# Mutating a minibinder against a DUF6950 protein

The target, a DUF6950 domain-containing protein from Hyphomicrobiales: MKKREALEVAIRAAVPGWVREEFQWGRADCLLSLADIILAARGYDPAAQFRGRYKTRIGAYRVTRDFGGPAGALAAMAYECGWNEIDPLRAKIGDIGTFANGPASGGVIRDSLIWIGRTEAGFAGIPAAQVDRAWRVK

The starting binder, 66 residues long: LKGTLIFKVNGRTITFTIEGPPEAKEEFIRELLDFLYWLKDVFKDEDEDLVKRVEKSIEKVKNLKL

Co-folded model of the target and the binder:
Amino acid sequence: MKKREALEVAIRAAVPGWVREEFQWGRADCLLSLADIILAARGYDPAAQFRGRYKTRIGAYRVTRDFGGPAGALAAMAYECGWNEIDPLRAKIGDIGTFANGPASGGVIRDSLIWIGRTEAGFAGIPAAQVDRAWRVK
Amino acid sequence: LKGTLIFKVNGRTITFTIEGPPEAKEEFIRELLDFLYWLKDVFKDEDEDLVKRVEKSIEKVKNLKL
């Protein structure tokens, strides 16, 4: 199976769980849900530096504060993994991105033509125009 | 082109936001319908109420205008 196809398969395997199971800070949140997709598709945990360090919204805020918030934490994750930053408008299935200016800030992953991310209320699909930064997952 | 679609399913909120040039509308609608039909298929034998809500959303998207 080609590497990009493995990401596509992992996204589609994970998304029903975002409907079935409740959002949980420190287990199944906007960062860790994306990290779990990468772990399934690539065999490494891009969120290893964050996993196990928080269990609440306040804890997540405290942990990500040193990185400049959730978007900064995702950027740090991308840097540690050696992912190349890309133009969000040139993204492909499985690329990771951020948005920092919405009421539901956090991480998103490209699924076909829509970027999707897990939110406390469920999940959101956003257009490429709202993606602030993006990286090619390796 | 801007719009927001919100579905409430199984106590979860699913939000889709579109934003882009008018010529991207048909492609966005096609991809959203594909996603919704896929979601319906995943849950068809699991949650009848969820399927009904997704079906209503599919009809809403089919009738979406600029």

The binder's second strand pairs with the target's backbone at Ala121, Phe123 and Gly125. Its first helix covers a largely hydrophobic patch that includes target Val15, Pro16, Val19 and Ile114. All structures and binding effects here are computed rather than measured, and may be mistaken.

Each design mutates the best binder so far, the incumbent, which changes only where stated.

## 1. F35Q/L39R

Binder Phe35 rests on target Val15 and Phe123, while Leu39 grazes target Val19. Carrying F35Q/L39R, the binder is predicted to bind far worse than the incumbent. No reliable pose emerges, plausibly because polar groups are costly to bury in this hydrophobic patch.

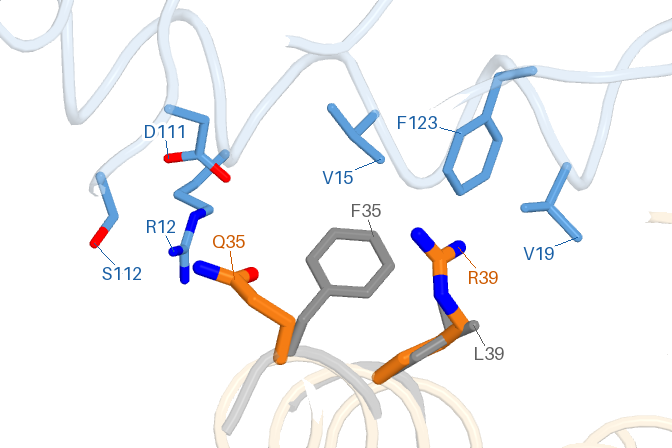
F35Q/L39R overlaid on the earlier pose near target Val15, Val19 and Phe123, with old side chains gray, new ones orange and target residues blue. Here and below, any dashes link polar atoms that lie close in one sampled model; the text follows the consensus of the predictions, so the two can differ.

## 2. F35M/E46V

Besides replacing Phe35, this design removes binder Glu46, which forms a salt bridge with target Arg20. Its affinity is estimated to be lower than the incumbent's. The pose is uncertain, but losing either the aromatic ring or the charge pair could be responsible.

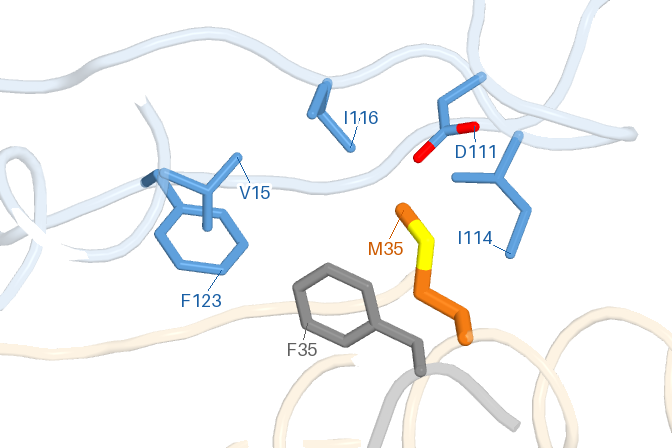
F35M with target Val15, Ile114 and Phe123.

## 3. E19I/L39R

Binder Glu19 touches target Pro127 and hydrogen-bonds to Gln130; Leu39 lies at the edge of target Val19. Modelled binding is judged much worse than the incumbent's, and no dependable pose results. Arg39 is the suspect shared with design 1, though isoleucine also cannot make glutamate's hydrogen bond.

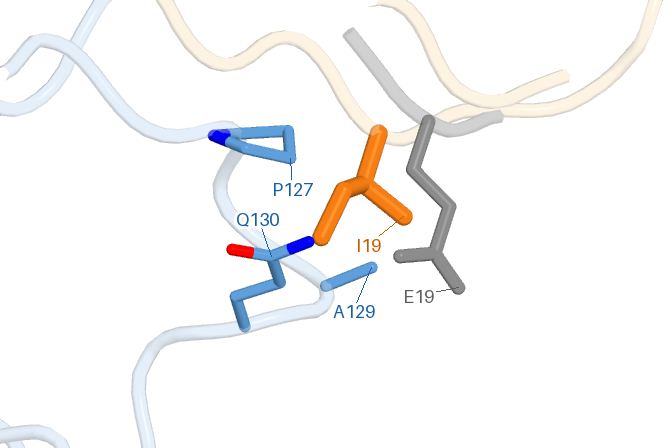
E19I overlaid on the earlier pose, with target Pro127 and Gln130.

## 4. I18V/E27Q

Binder Ile18 brushes target Pro127, and Glu27 lies against target Leu113. Given I18V/E27Q, the variant is expected to roughly equal the incumbent in binding. Val18 settles onto Pro127 while Gln27 eases off Leu113, small changes that may offset each other.

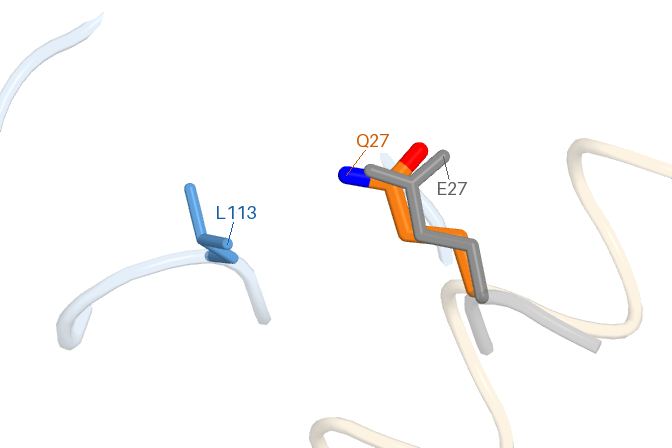
E27Q beside target Leu113, with the old binder overlaid on the new pose.

## 5. T13V/T15S

Binder Thr13 pairs through its backbone with target Ala121 and Phe123, and Thr15 with target Phe123 and Gly125. With T13V/T15S, predicted binding improves, and this design becomes the incumbent.

The backbone bonds persist, while binder Thr17 gains contact with target Gln130, and binder Phe28 with target Ile126. Valine favors strands and serine takes little room, so either might help the paired strands settle.

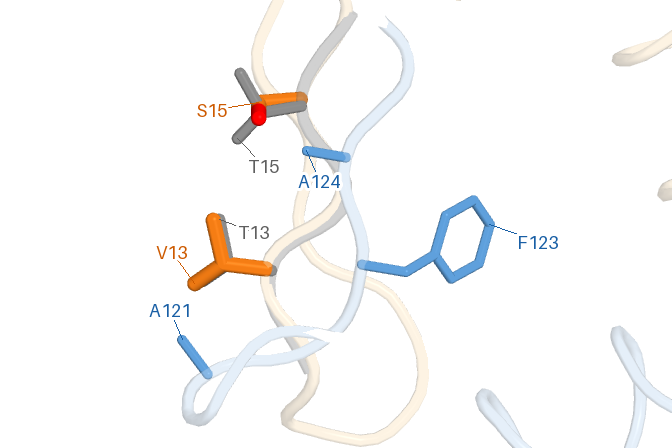
T13V/T15S with target Ala121, Phe123 and Ala124.

## 6. T17L/F43M

Binder Thr17 pairs with target Gly125 and touches Pro127 and Gln130. Binder Phe43 spans target Pro16, Val19 and Arg20. The variant's estimated affinity is far below the incumbent's. Leu17 adds contact with target Ile126, but Met43 retains only Pro16, suggesting that a flexible chain covers this surface less well than a ring.

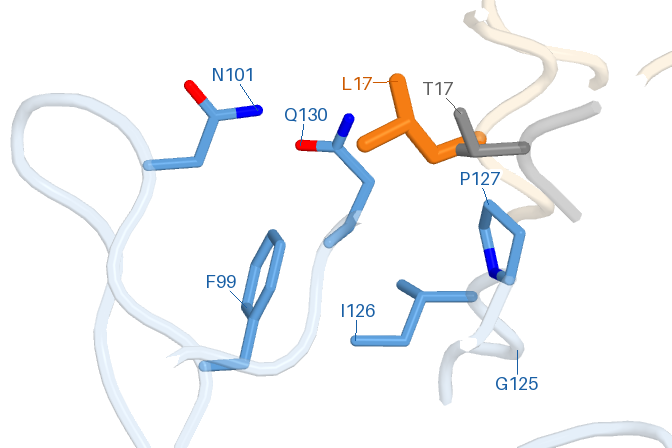
T17L with target Gly125, Ile126, Pro127 and Gln130.

## 7. T17S/F43W

The same binder positions change: Thr17 beside target Gly125, and Phe43 over target Pro16 and Val19. Binding is computed to be much worse than the incumbent's, with no trustworthy pose. Tryptophan may be too bulky, or serine may support the strand less well than branched threonine.

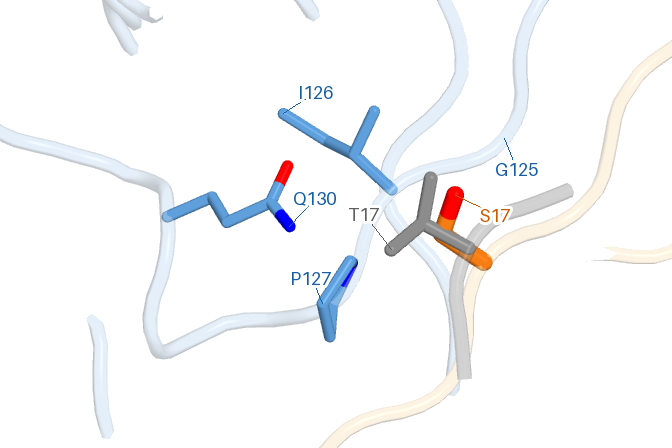
T17S with target Gly125, Pro127 and Gln130.

## 8. G11D/V42D

Binder Gly11, in a loop, skims target Ala121, and Val42 sits on target Pro16. This variant is expected to fall far short of the incumbent in binding. Its pose is unresolved. Aspartate could strain a turn suited to glycine, and makes a poor partner for proline's nonpolar ring.

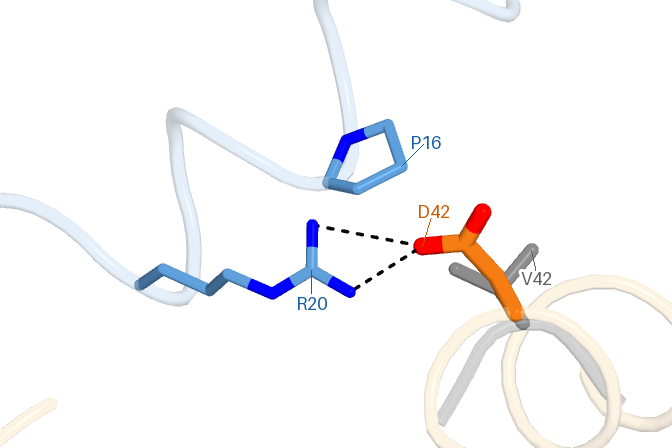
V42D with target Pro16 and Arg20.

## 9. S15K/E55D

Binder Ser15 pairs with target Phe123 and Gly125; Glu55, in the second helix, has no lasting target contact. Carrying S15K/E55D, the binder is impaired in predicted binding relative to the incumbent. Lys15 keeps the pairing, but binder Thr17 loses target Gln130. The long lysine may disturb the strand, or aspartate may weaken the helix.

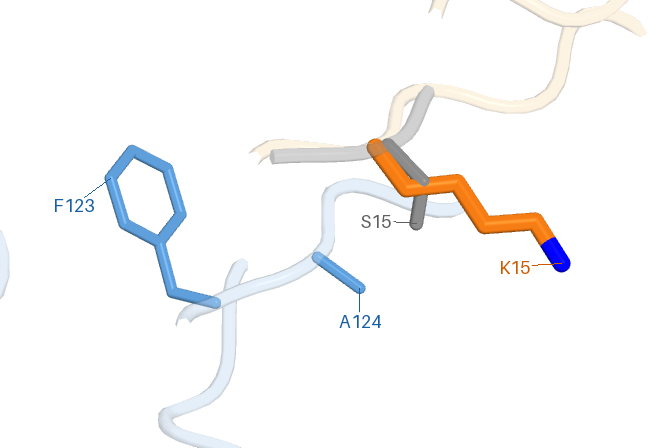
S15K with target Phe123 and Ala124.

## 10. N10E/V13L

Binder Asn10 hydrogen-bonds to the backbone of target Val19, and Val13 pairs with target Ala121 and Phe123. Estimated affinity is lower than the incumbent's. Both sets of bonds disappear. Glutamate cannot donate a side-chain hydrogen bond as asparagine does, and leucine favors strands less than valine or threonine; either could matter.

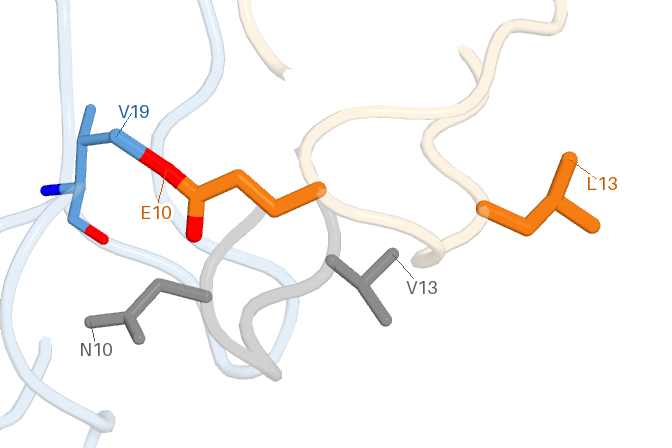
V13L/N10E with target Val19, the old binder overlaid on the new pose.

## 11. S15I/E27M

Binder Ser15 is bonded to the target's strand, while Glu27 now only grazes target Leu113. Modelled binding is judged far worse than the incumbent's. Met27 packs against Leu113 and Ile15 stays paired, yet binder Thr17 loses target Pro127. Together with design 9, this suggests that position 15 prefers a small side chain.

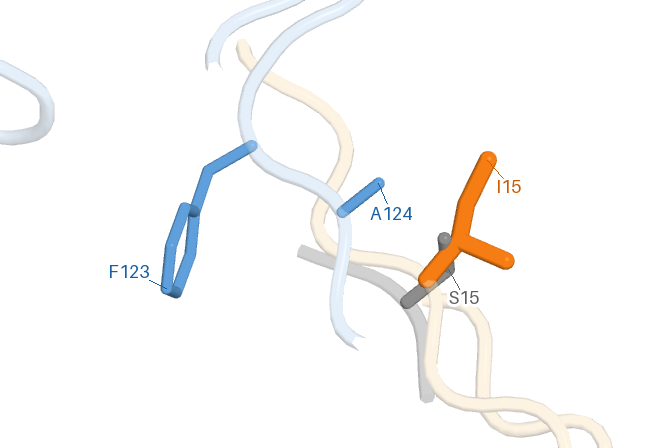
S15I with target Phe123 and Ala124.

## 12. R12K/I18V

Binder Arg12 touches target Val19, Glu22 and Gly122 and hydrogen-bonds to the backbone of Glu21. Binder Ile18 makes no persistent contact. The variant is expected to fall short of the incumbent in binding.

Lys12 forms a salt bridge with target Glu22 and bonds to Val19's backbone instead of Glu21's. Since I18V was tolerated in design 4, lysine is the likelier cause, perhaps because it lacks arginine's broad guanidinium group.

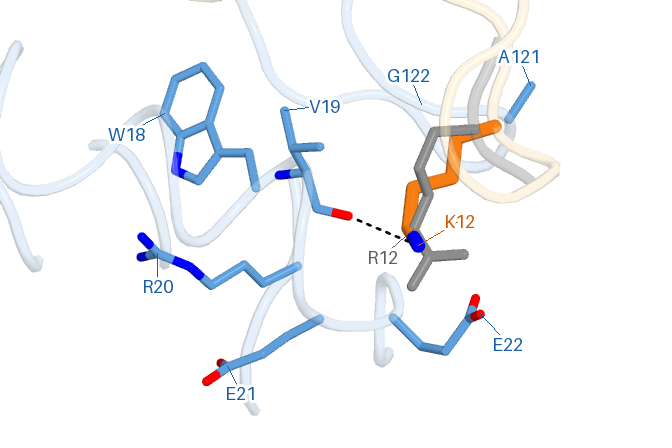
R12K with target Val19, Glu21, Glu22 and Gly122.

## 13. F16D/F43Y

Binder Phe16 lies over target Gly125, and Phe43 over target Pro16, Val19 and Arg20. With F16D/F43Y, predicted binding is greatly impaired relative to the incumbent. The pose shifts and Asp16 loses contact, although Tyr43 hydrogen-bonds to the backbone of target Pro16. That bond probably cannot repay the loss of an aromatic cover over glycine.

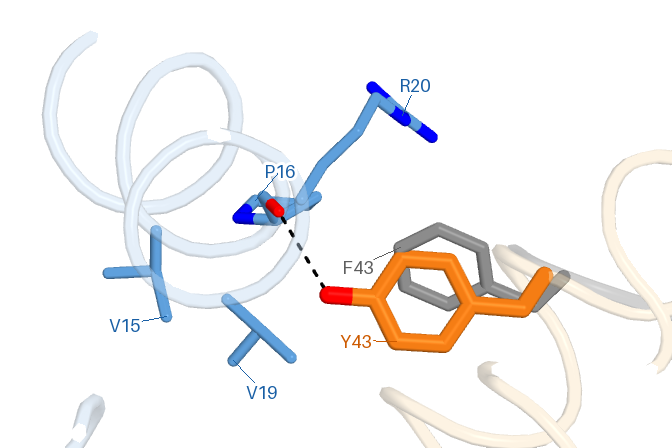
F43Y with target Val15, Pro16, Val19 and Arg20.

## 14. R12M/L50Y

Binder Arg12 reaches the target's Glu21 loop, while Leu50 just meets target Val19. Affinity is estimated to be below the incumbent's. Tyr50 packs against Val19, but Met12 loses contact and, in a shifted pose, binder Val13 unpairs from target Ala121. A polar side chain at 12 may help anchor this end of the strand.

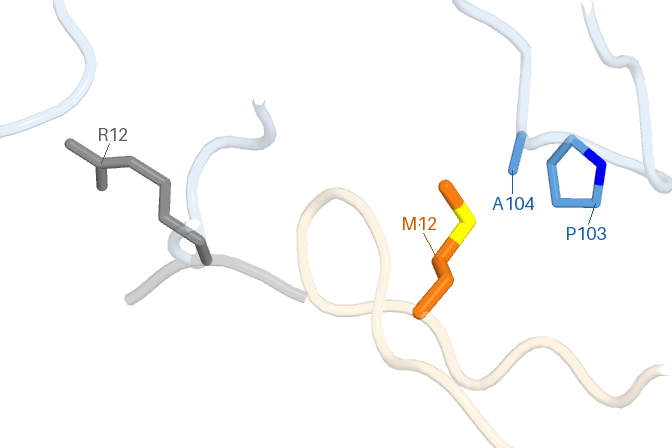
R12M with target Pro103 and Ala104, the old binder overlaid on the new pose.

## 15. A24D/V42R

Binder Ala24 sits in a loop without steady target contact, and Val42 rests on target Pro16. Modelled binding is judged far better than the incumbent's, so this design takes over.

The pose shifts. Binder Arg42 forms a salt bridge with target Asp111 and packs against target Arg12 despite their like charges. Binder Val9 and Ile14 gain target Val19, while binder Thr17 unpairs from target Gly125. The salt bridge is an attractive explanation, consistent with the setback involving Asp42 in design 8. Asp24 makes no lasting contact but could contribute indirectly.

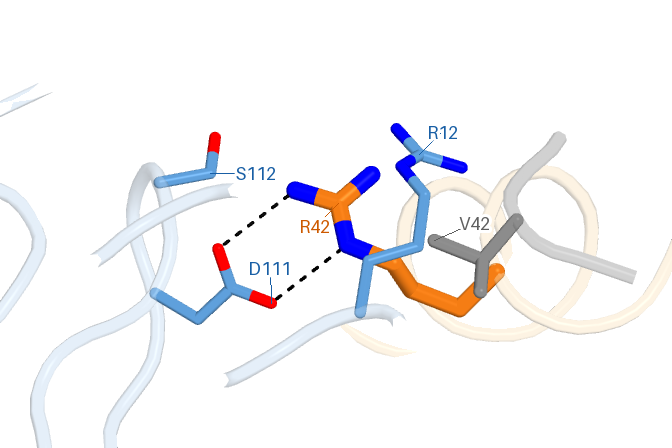
V42R with target Arg12, Asp111 and Ser112, the old binder overlaid on the new pose.

## 16. R12Q/F35M

In the new pose, binder Arg12 touches target Val19 and bonds to Glu21's backbone, while Phe35 covers target Gly125. The variant is expected to bind far less well than the incumbent. Gln12 bonds to both the Val19 and Glu21 backbones, and Met35 moves to target Ile114 and Pro127. Binder Phe16 and Ile18 lose Pro127, hinting that the ring at 35 organizes nearby packing.

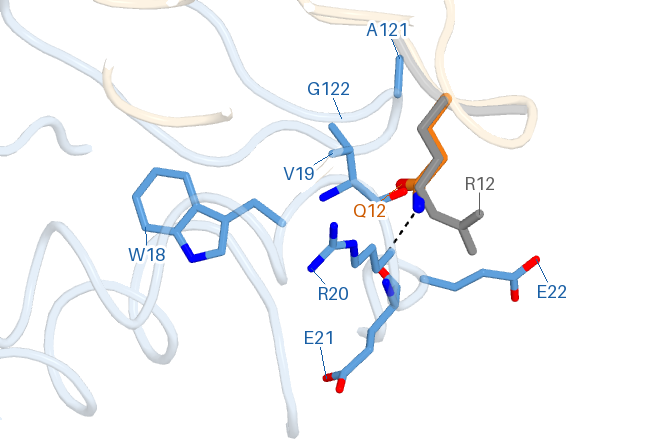
R12Q with target Val19, Glu21 and Glu22.

## 17. N10L/D34Y

Binder Asn10 bonds to the backbone of target Val19, and Asp34 touches target Leu113. Carrying N10L/D34Y, the binder is predicted to be much weaker than the incumbent. Tyr34 keeps Leu113, and Leu10 contacts target Val19 and Arg20 without the hydrogen bond. As in design 10, losing asparagine's amide may be the cost.

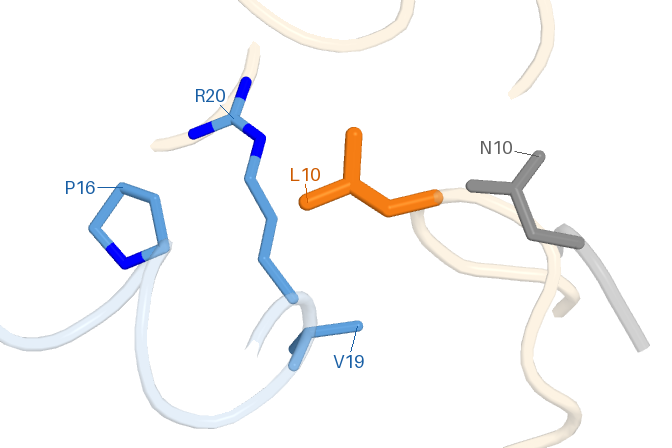
N10L with target Pro16, Val19 and Arg20, the old binder overlaid on the new pose.

## 18. V9H/F16W

Binder Val9 packs against target Val19, and Phe16 against target Gly125 and Pro127. Estimated affinity is far lower than the incumbent's. Trp16 adds target Ile126, but His9 hardly reaches Val19, and binder Asn10 and Glu46 lose their backbone bonds to target Val19 and Arg20. Either larger side chain may disrupt a close fit.

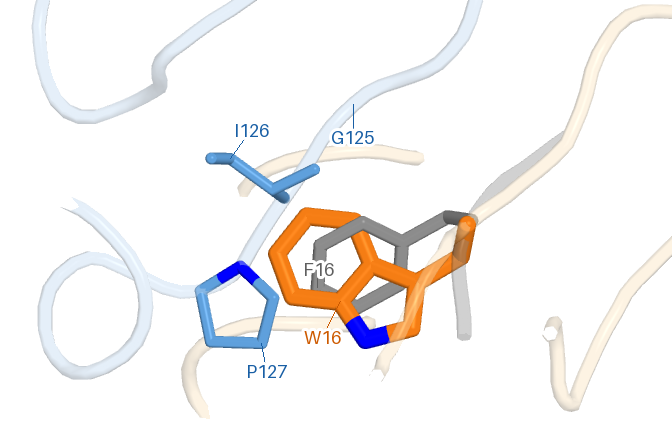
F16W with target Gly125, Ile126 and Pro127.

## 19. V9I/T17A

Binder Val9 meets target Val19, while Thr17 only brushes target Gly125, Pro127 and Gln130. Computed binding is much worse than the incumbent's. Ile9 keeps Val19 and Ala17 restores pairing with Gly125, but binder Asn10 loses its bond to Val19. These modest changes do not readily explain so large a drop.

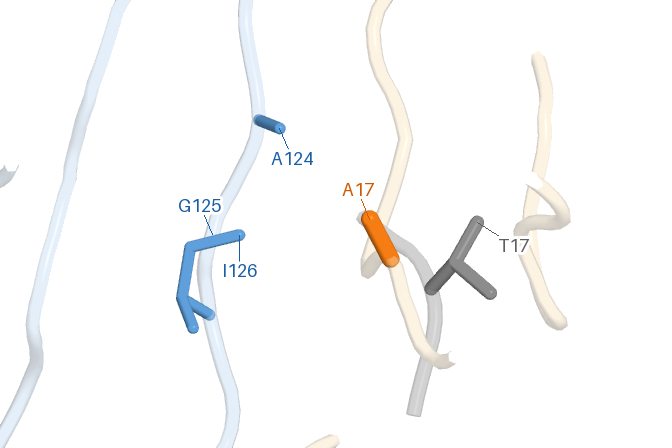
T17A with target Ala124, Gly125 and Ile126, the old binder overlaid on the new pose.

## The final binder

Design 15 is the best overall, carrying T13V/T15S/A24D/V42R. It is predicted to bind far better than the starting binder, with a confidently modelled interface.

Its sequence: LKGTLIFKVNGRVISFTIEGPPEDKEEFIRELLDFLYWLKDRFKDEDEDLVKRVEKSIEKVKNLKL

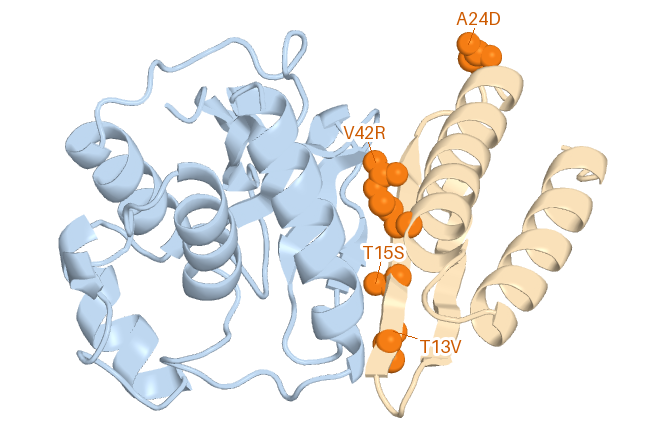
The final complex, with the target pale blue, the binder pale orange and side chains that differ from the start as orange spheres.

## What this target wants

Because mutations came in pairs, preferences at single positions are inferences. The predictions favor a binder strand paired with target Ala121, Phe123 and Gly125, with branched valine at 13, small serine at 15 and threonine at 17. Nearby, binder Asn10 and Arg12 supply hydrogen bonds to the backbones of target Val19 and Glu21.

For packing, they favor phenylalanine at binder positions 16 and 35, over target Gly125, and at 43, over target Val15, Pro16, Val19 and Phe123. Binder Val9 and Ile14 meet target Val19. Binder Trp38, never varied, spans target Val15, Ile114, Ile116 and Phe123 and hydrogen-bonds to Asp111. Complementary charges border this patch: binder Arg42 pairs with target Asp111, binder Asp41 with target Arg12, and binder Glu46 with target Arg20.

The predictions argue against arginine at binder position 39, aspartate at 42, larger residues at 9 or 15, and replacing the interface phenylalanines, even with other aromatics. They also caution against trading an existing hydrogen bond for added hydrophobic contact.